# Tuning a minibinder against a bacterial sugar phosphatase

The target is a bacterial D,D-heptose 1,7-bisphosphate phosphatase, and the binder is a 63-residue miniprotein. Every structure and every effect on binding here is a computer prediction, not a measurement.

Target sequence: MKAIFLDRDGTINVEQPQYLTSIEKLDIMDEAYDAIRLIQENHFKSIVVTNQSCVGRGLLEEPLLQKIHETMRHRLAEKKAYLDSIYYCPHRPDEGCMCRKPKTGMFEQAAREHQIDLKQSYMIGDKEFDILAGKNAGLKTVLVLTGGGENTLKYFSKKIQPDFIAPNILEAVKWILSSQSHSPKNQKI

Starting binder: QSEEQEKIYKKLIKAFREMEKKGTFTPEMYKEFQELFQKYLEAKSKTDREEYDRDDDDDDDDQ

This is the structural model for those sequences.
């Protein structure tokens, strides 16, 4: 099974200046609806992997984070865009967990639960740790210029080179799908 | 940070702003964008040093 892993903030929804801690501030980007529909129409799993240290910092209760994610899934579903799963890391950076990006724990868990071949899968994100996490997990990587992506493009280290850059999630997905055409069976009906 | 790196970065951002205005990328814009990106990677690899600057405060979830 192939997957497209997605960051949440700055990739699917508009990034807040501070943490997203209320449903009222959830603002899904217009491109995300079409992007997620396109993922599912092409037989990829769509899987969110997001660092949410605001929980471990005591700035957001986990039940409210879950309601934010339920609201996000509901709004996407109203437009027939369906996420397969959402994985989050609630930990502070200094807690030594295995799930916080650029560590790979969320990707590995998703691979077990959804039978994902990570080597045939992709990560789309706007931050340097998204690209590094994807590379650490053996994924191909796309940097989007939404959210923090312009800053990431300017300042990322040479060790952390995205395989592609795209203006937004929809263009990133289009590039991924065009990359599938190297197989003769994919080009013939 | 090199002068070449900054010039290519500005070209990439200009192309991104044009896409935002139009709402789509054409195949030619895609090709040009990726060629600029490859040149940017080459310029960046010549001048970048490893730094300890990508810690927790750059995480969108931490701010």
């Amino acid at each position: 099974m192939k997957a497209i892993f997605l960051d949440r903030d700055g990739t699917i929804n508009v990034e807040q200046p501070q943490y997203l801690t209320s449903i009222e501030k959830l603002d899904i980007m217009d491109e995300a609806y079409d992007a997620i529909r396109l993922i599912q129409e092409n037989h990829f799993k769509s899987i969110v992997v997001t660092n949410q240290s605001c929980v471990g910092r005591g700035l957001l209760e986990e039940p409210l984070l879950q309601k934010i994610h339920e609201t996000m899934r509901h709004r996407l579903a109203e437009k027939k865009a369906y996420l397969d799963s959402i994985y989050y890391c609630p930990h502070r950076p200094d807690e030594g967990c295995m799930c916080r990006k650029p560590k790979t724990g969320m990707f590995e868990q998703a691979a077990r639960e959804h039978q994902i071949d990570l080597k045939q899968s992709y990560m789309i994100g706007d931050k340097e740790f998204d690209i590094l996490a994807g590379k650490n997990a053996g994924l191909k990587t796309v940097l989007v210029l939404t959210g923090g992506g312009e800053n990431t493009l300017k300042y990322f280290s040479k060790k952390i080179q995205p395989d592609f850059i795209a203006p937004n999630i929809l263009e990133a997905v289009k590039w991924i799908l065009s990359s599938q055409s190297h197989s003769p069976k994919n080009q013939k009906i | 940070q090199s002068e070449e790196q900054e010039k290519i970065y500005k070209k990439l951002i200009k192309a991104f702003r044009e896409m935002e205005k139009k709402g789509t990328f054409t195949p030619e814009m895609y090709k040009e964008f990726q060629e600029l990106f490859q040149k940017y990677l080459e310029a960046k690899s010549k001048t970048d040093r490893e730094e300890y600057d990508r810690d927790d405060d750059d995480d969108d979830d931490d701010q």

The binder lays two helices against the target. From the first, Y9, L12, I13 and F16 cover target L145, E150, L153, K154 and P167, while R17 forms a salt bridge with target E150. The second, from Y30 to K44, runs along the target's F164 and I165 strand and the loop around F156. An aspartate-rich tail reaches toward target R100 and F129.

Each design makes one or two substitutions in the parent, the best design so far.

## 1. D60Q

D60, in the binder's tail, only grazes target Y19 and F129. With D60Q, predicted affinity stays about where it was. The pose shifts and the glutamine finds no steady partner, so the charge here seems to matter little. The parent stays.

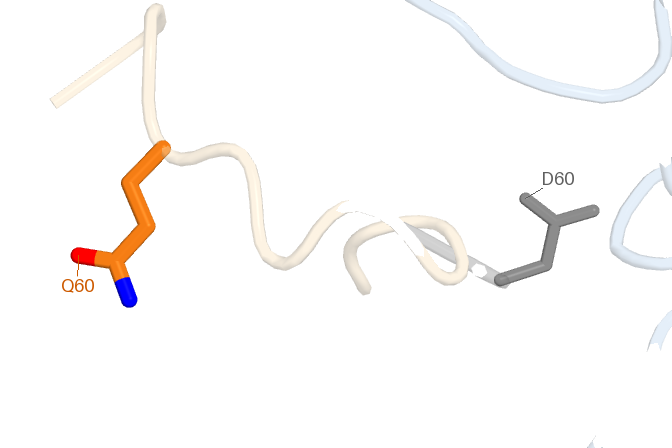
D60Q with the old binder overlaid on the new pose, the old side chain gray and the new one orange; target residues, blue in other close-ups, are too distant to draw. In every panel, a dashed line is a polar contact in that particular model; the description keeps to bonds found in a majority of the models.

## 2. K44V and D56I

Binder K44, in helix 2, lies against target F156 and hydrogen bonds to the backbone of K154 and F156. D56, in the tail, has no steady contact. This variant's predicted affinity decreases relative to the parent, and it is dropped.

V44 barely reaches the target loop, I56 meets target P93, and binder D59 loses its salt bridge to target R100. Valine cannot replace lysine's side-chain hydrogen bonds, a plausible cause, though either substitution could contribute.

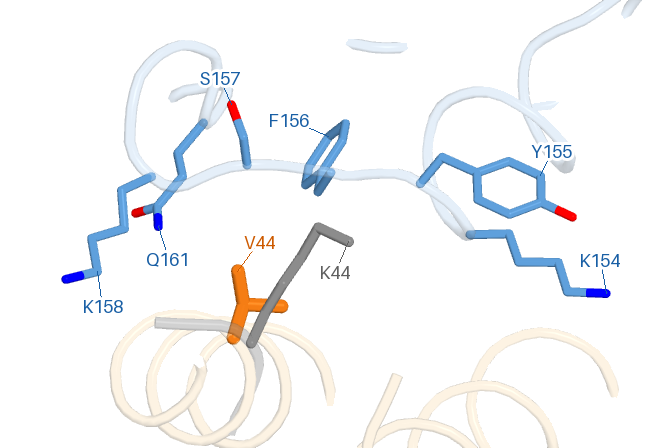
K44V beside the target stretch from K154 to K158, and Q161.

## 3. Q63P

The binder's last residue brushes target P17, Q18 and Y19. The call for Q63P is that predicted binding is flat. Proline settles against target E15 and P17, but contacts at a presumably mobile chain end may be worth little. It is not kept.

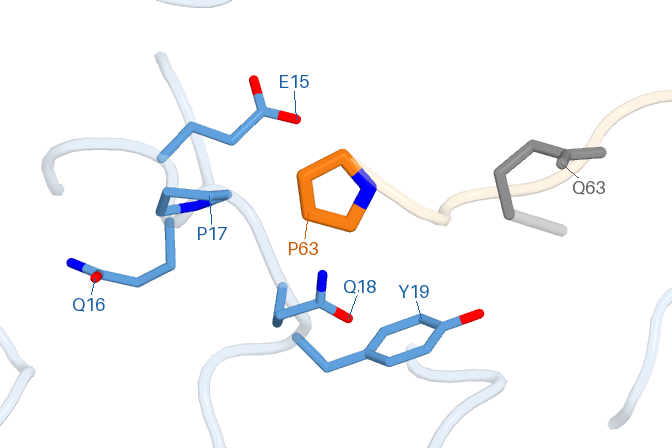
Q63P near target E15 through Y19, with the old binder overlaid on the new pose.

## 4. L12I and F16Y

Both positions are in helix 1: L12 touches target L153, and F16 rests on target L145, E150 and P167. With L12I and F16Y, predicted affinity rises, and this design becomes the parent.

I12 keeps L153 and adds target I165, Y16 keeps the same neighbors, and binder F33 now reaches target P167. The nonpolar center of the interface may fit together better, but neither substitution can be credited alone.

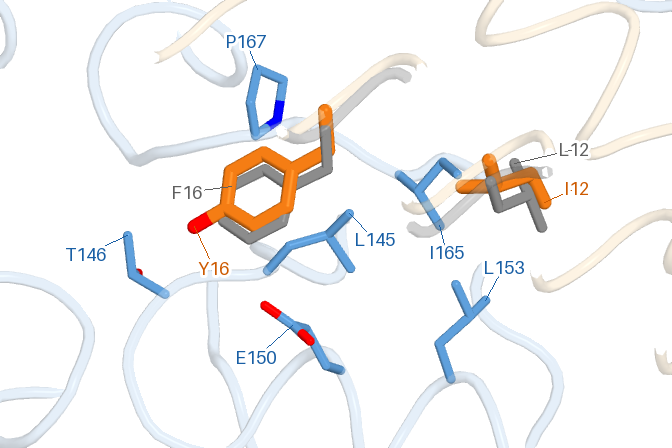
L12I and F16Y among target L145, T146, E150, L153, I165 and P167.

## 5. F33Y

Binder F33, in helix 2, sits against target L145, I165, A166 and P167. The F33Y variant shows a large drop in predicted affinity and is discarded.

Tyrosine holds on to I165 alone, and binder F37 loses target L153 and F156. The site probably has neither room nor a partner for the added hydroxyl, which would disturb the packing along the helix.

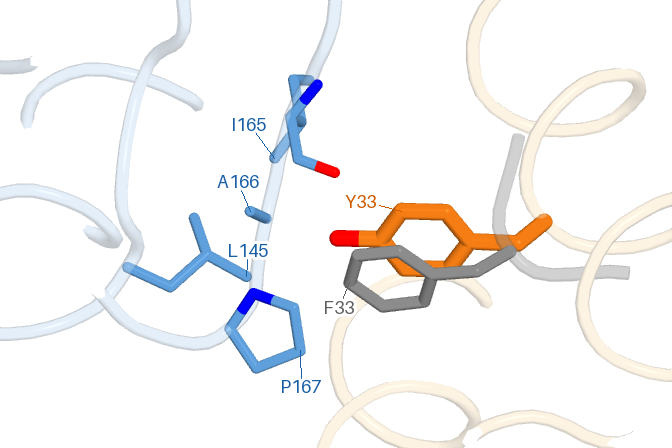
F33Y facing target L145, I165, A166 and P167.

## 6. K44I

In this parent, binder K44 lies along target F156 and hydrogen bonds to its backbone. For K44I, predicted binding is down, so lysine stays.

Isoleucine touches target F156 and K158 but has no side-chain donor. As with valine, nonpolar contact seems a poor trade for the hydrogen bond.

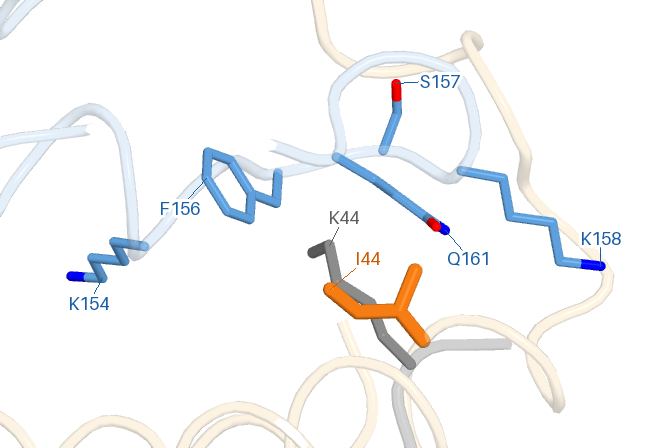
K44I beside target K154, F156, S157, K158 and Q161.

## 7. F37Y and D48E

Binder F37, in helix 2, nestles among target L153, F156, P162, F164 and I165. D48, past the helix, has no steady contact in this parent. With F37Y and D48E, modelled affinity hardly moves, and the parent stands.

Y37 keeps those neighbors and hydrogen bonds to the backbone of P162, which may be why a hydroxyl is tolerated here. E48 touches target K158, while binder D61 loses a salt bridge to target R100.

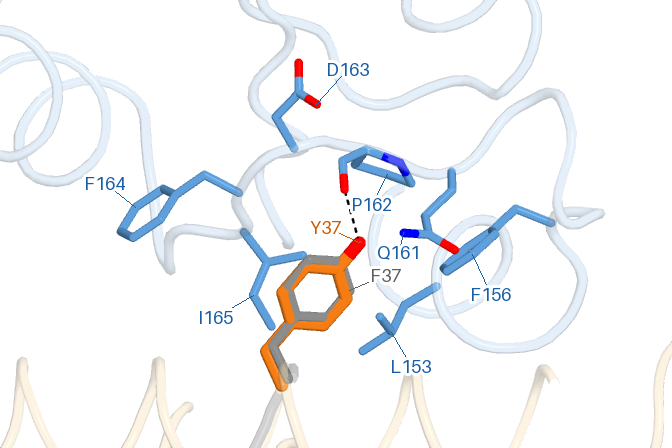
F37Y among target L153, F156 and Q161 through I165.

## 8. Q1M

The binder's first residue touches target K154 and hydrogen bonds to its backbone. Variant Q1M roughly matches the parent in predicted affinity and is not adopted. Methionine keeps the contact without the hydrogen bond, suggesting that this bond at the chain's tip adds little.

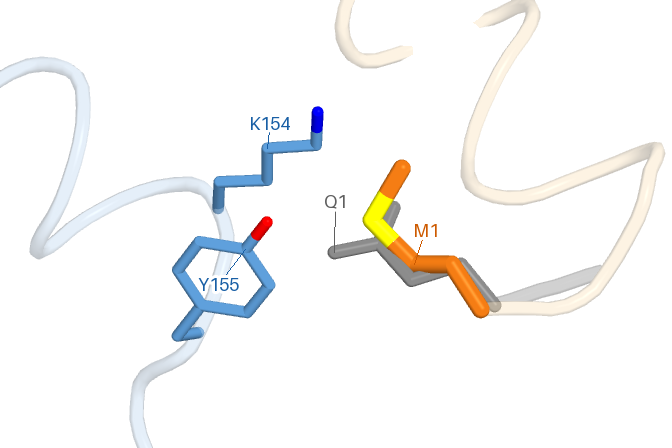
Q1M next to target K154 and Y155.

## 9. Y16W and L41M

Binder Y16 covers target L145, E150 and P167, while L41, in helix 2, touches target F156 and Q161. The call for Y16W with L41M is that predicted binding is sharply down. Neither is kept.

Both new residues retain their neighbors, and W16 even hydrogen bonds to the backbone of P167. But binder I12 loses target I165, and binder F37 and Y40 lose target F156. The bulky indole may pry the surfaces apart, though methionine could share the blame.

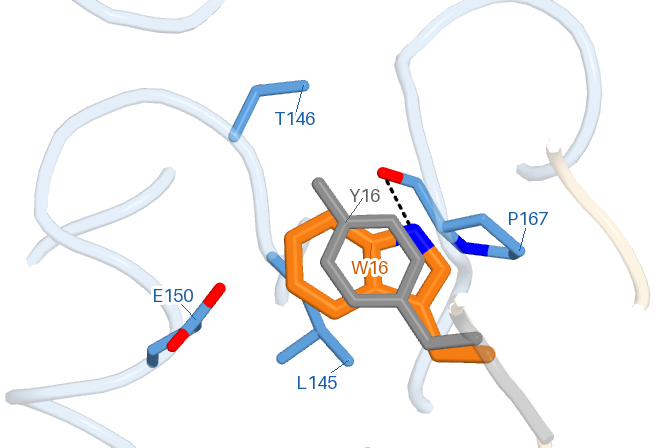
Y16W against target L145, T146, E150 and P167.

## 10. Y30I

In the current parent, Y30, early in helix 2, touches and hydrogen bonds to target W175. With Y30I, predicted affinity rises, giving a new parent.

Isoleucine leaves W175 and rests on target P167 and E171. A compact nonpolar side chain probably suits the proline ring, extending the patch that binder residues 16 and 33 already cover.

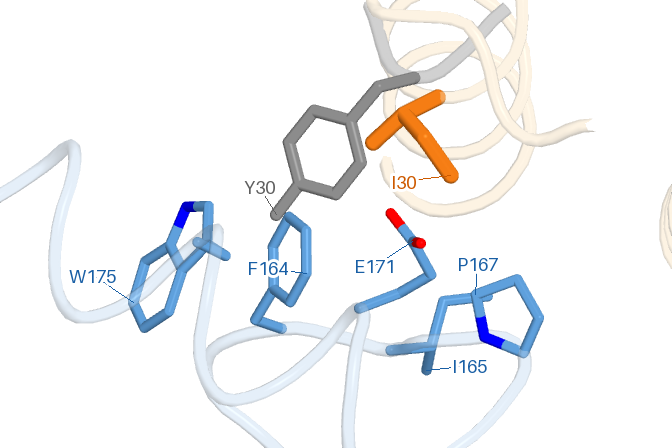
Y30I near target F164, I165, P167, E171 and W175.

## 11. Y9D

Binder Y9, in helix 1, lies across target L153 and K154 and hydrogen bonds to the backbone of E150. The Y9D variant falls far below the parent in predicted affinity and is discarded.

No reliable pose emerges, so its contacts cannot be read. Aspartate removes the ring and would put a negative charge near target E150, both likely costs.

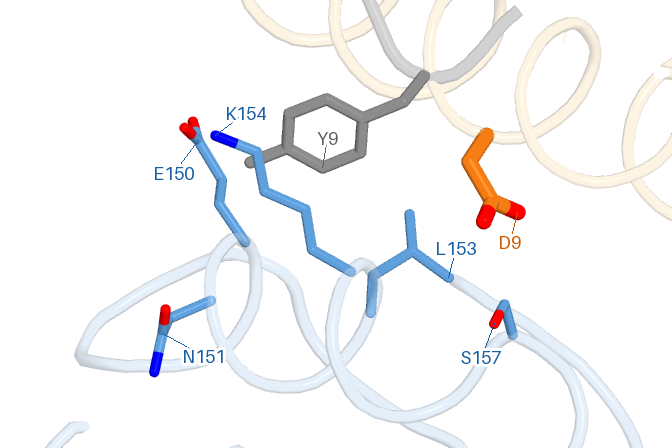
Y9D with target E150, N151, L153, K154 and S157.

## 12. Y9I and R49Q

Binder Y9 again gives up its place on target E150, L153 and K154, this time along with R49, a loop residue that grazes target K158. For this pair, predicted binding is down, and the parent stays.

I9 still touches L153 and K154 but loses the hydrogen bond, and Q49 has no steady contact. The pose shifts, and binder Y16 loses its hydrogen bond to the backbone of target L145. Tyrosine may help hold helix 1 in position, although an effect of R49Q cannot be excluded.

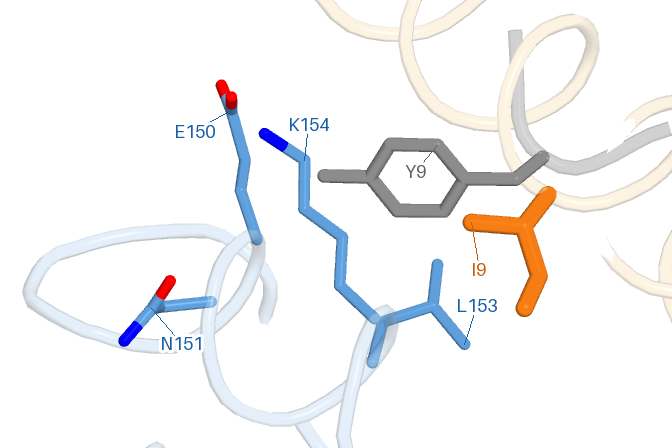
Y9I beside target E150, N151, L153 and K154.

## 13. S45E

Binder S45, at the end of helix 2, has no steady target contact. With S45E, expected affinity is essentially unchanged. The pose shifts, but glutamate finds no partner either, which probably explains the lack of effect. Serine stays.

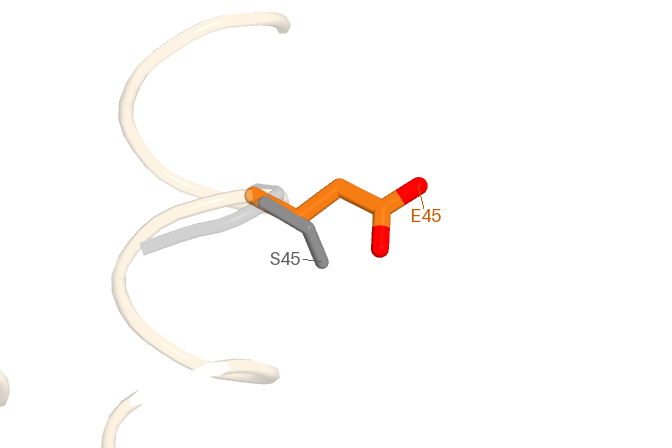
S45E, with no target residue near enough to draw.

## 14. K44R and D48E

Binder K44 touches target F156 and hydrogen bonds to its backbone, while D48 skims target K158. This variant is about level with the parent in predicted affinity and is not carried forward.

R44 preserves both interactions, and E48 still only skims K158. Unlike valine and isoleucine, arginine is a long hydrogen bond donor, which appears to be what position 44 needs.

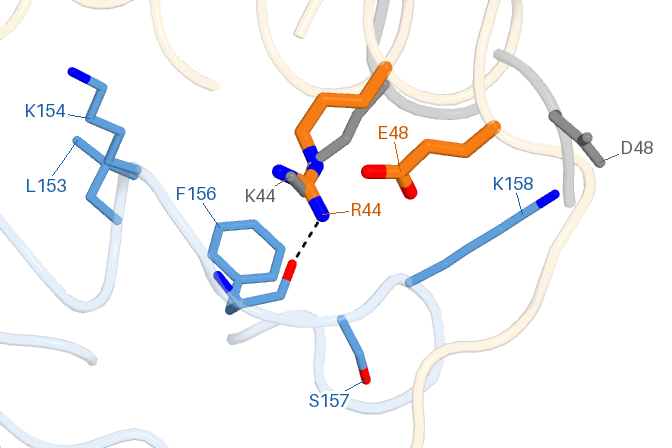
K44R and D48E near target L153, K154, F156, S157 and K158.

## 15. D48E

Now binder D48, with its glancing contact to target K158, changes alone. The call is that predicted binding is flat, and the parent remains. Glutamate makes no steady contact. This also suggests that D48E was not masking an effect of K44R.

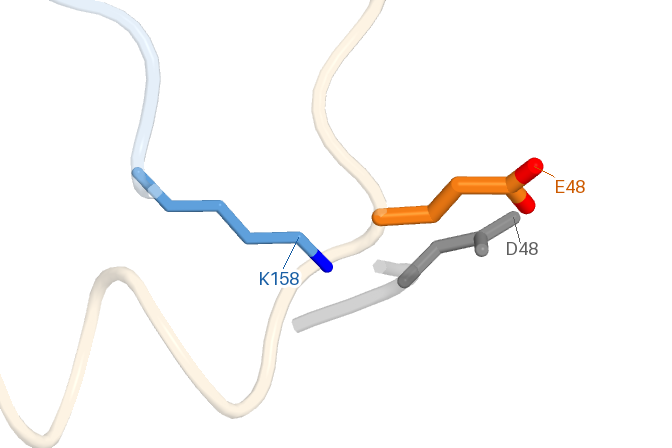
D48E near target K158.

## 16. Q1A and D59N

Binder Q1 hydrogen bonds to the backbone of target K154, and D59, in the tail, brushes target R57 and P93. With Q1A and D59N, predicted affinity holds about steady, and neither is kept.

A1 has no steady contact, and N59 only grazes target Y19 and R57. Both ends of the binder again look tolerant of change.

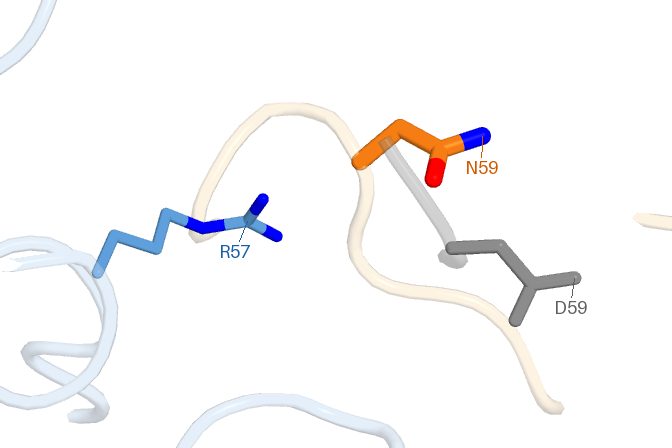
D59N near target R57.

## 17. F33M

Binder F33 still rests on target L145, I165, A166 and P167. Variant F33M increases predicted affinity and takes over as the parent.

Methionine keeps I165, A166 and P167 but gives up L145, so extra contacts do not explain the gain. Given the result with tyrosine, this may be a tight, nonpolar site where a flexible chain fits more comfortably than a rigid ring.

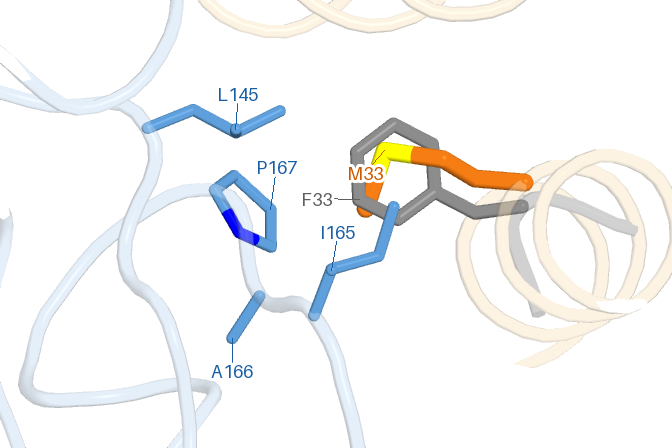
F33M against target L145, I165, A166 and P167.

## 18. I12M

In this parent, binder I12 touches target L153. For I12M, predicted binding is down by a wide margin, and isoleucine stays.

M12 keeps L153 and reaches target I165, but binder M33 loses target P167. The longer side chain may crowd the shared center of the interface and displace its neighbor.

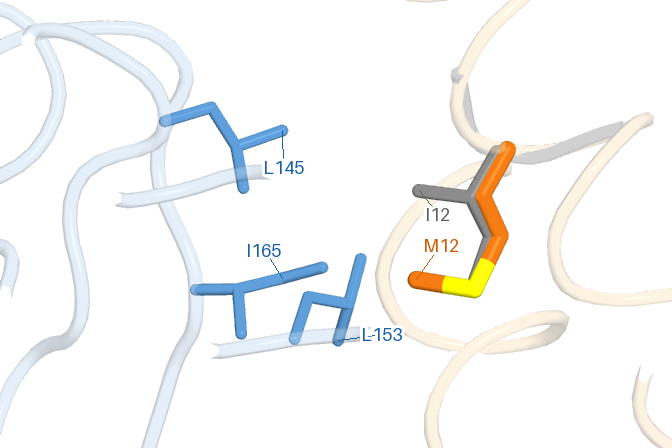
I12M among target L145, L153 and I165.

## The resulting binder

The best design is number 17, carrying L12I, F16Y, Y30I and F33M. Its predicted binding is far better than the starting design's, and its interface is modelled with confidence.

Final binder: QSEEQEKIYKKIIKAYREMEKKGTFTPEMIKEMQELFQKYLEAKSKTDREEYDRDDDDDDDDQ

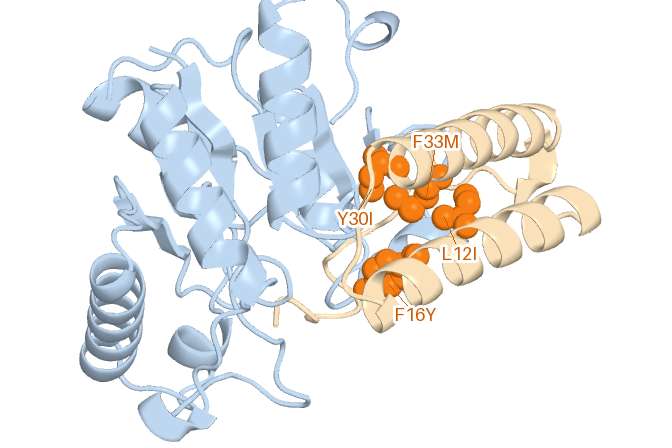
The final complex, with the target pale blue, the binder pale orange and the substituted side chains as orange spheres.

## What this target wants

The predictions favor a snug, mostly nonpolar fit over target L145, L153 and I165 through P167. On the binder, that means isoleucine at 30 and flexible methionine at 33, with isoleucine at 12 and tyrosine at 16, which are supported only as a pair. Position 37 takes phenylalanine or tyrosine against target F156, P162 and F164.

Around that center, the favored designs hydrogen bond to the target's backbone: binder Y9 to E150, Y16 to L145, and lysine or arginine at 44 to F156. Binder R17, Q34 and Y40 also make polar contacts in the final model, but are never varied.

The predictions argue against a hydroxyl at binder position 33, methionine at 12, aspartate at 9 and branched nonpolar residues at 44. Tryptophan at 16 and isoleucine at 9 are suspect too, though each appears only alongside another substitution. The changes tried at the binder's ends and at 45 and 48 bring no predicted gain, so the fit of the two helical faces is the more promising place to work.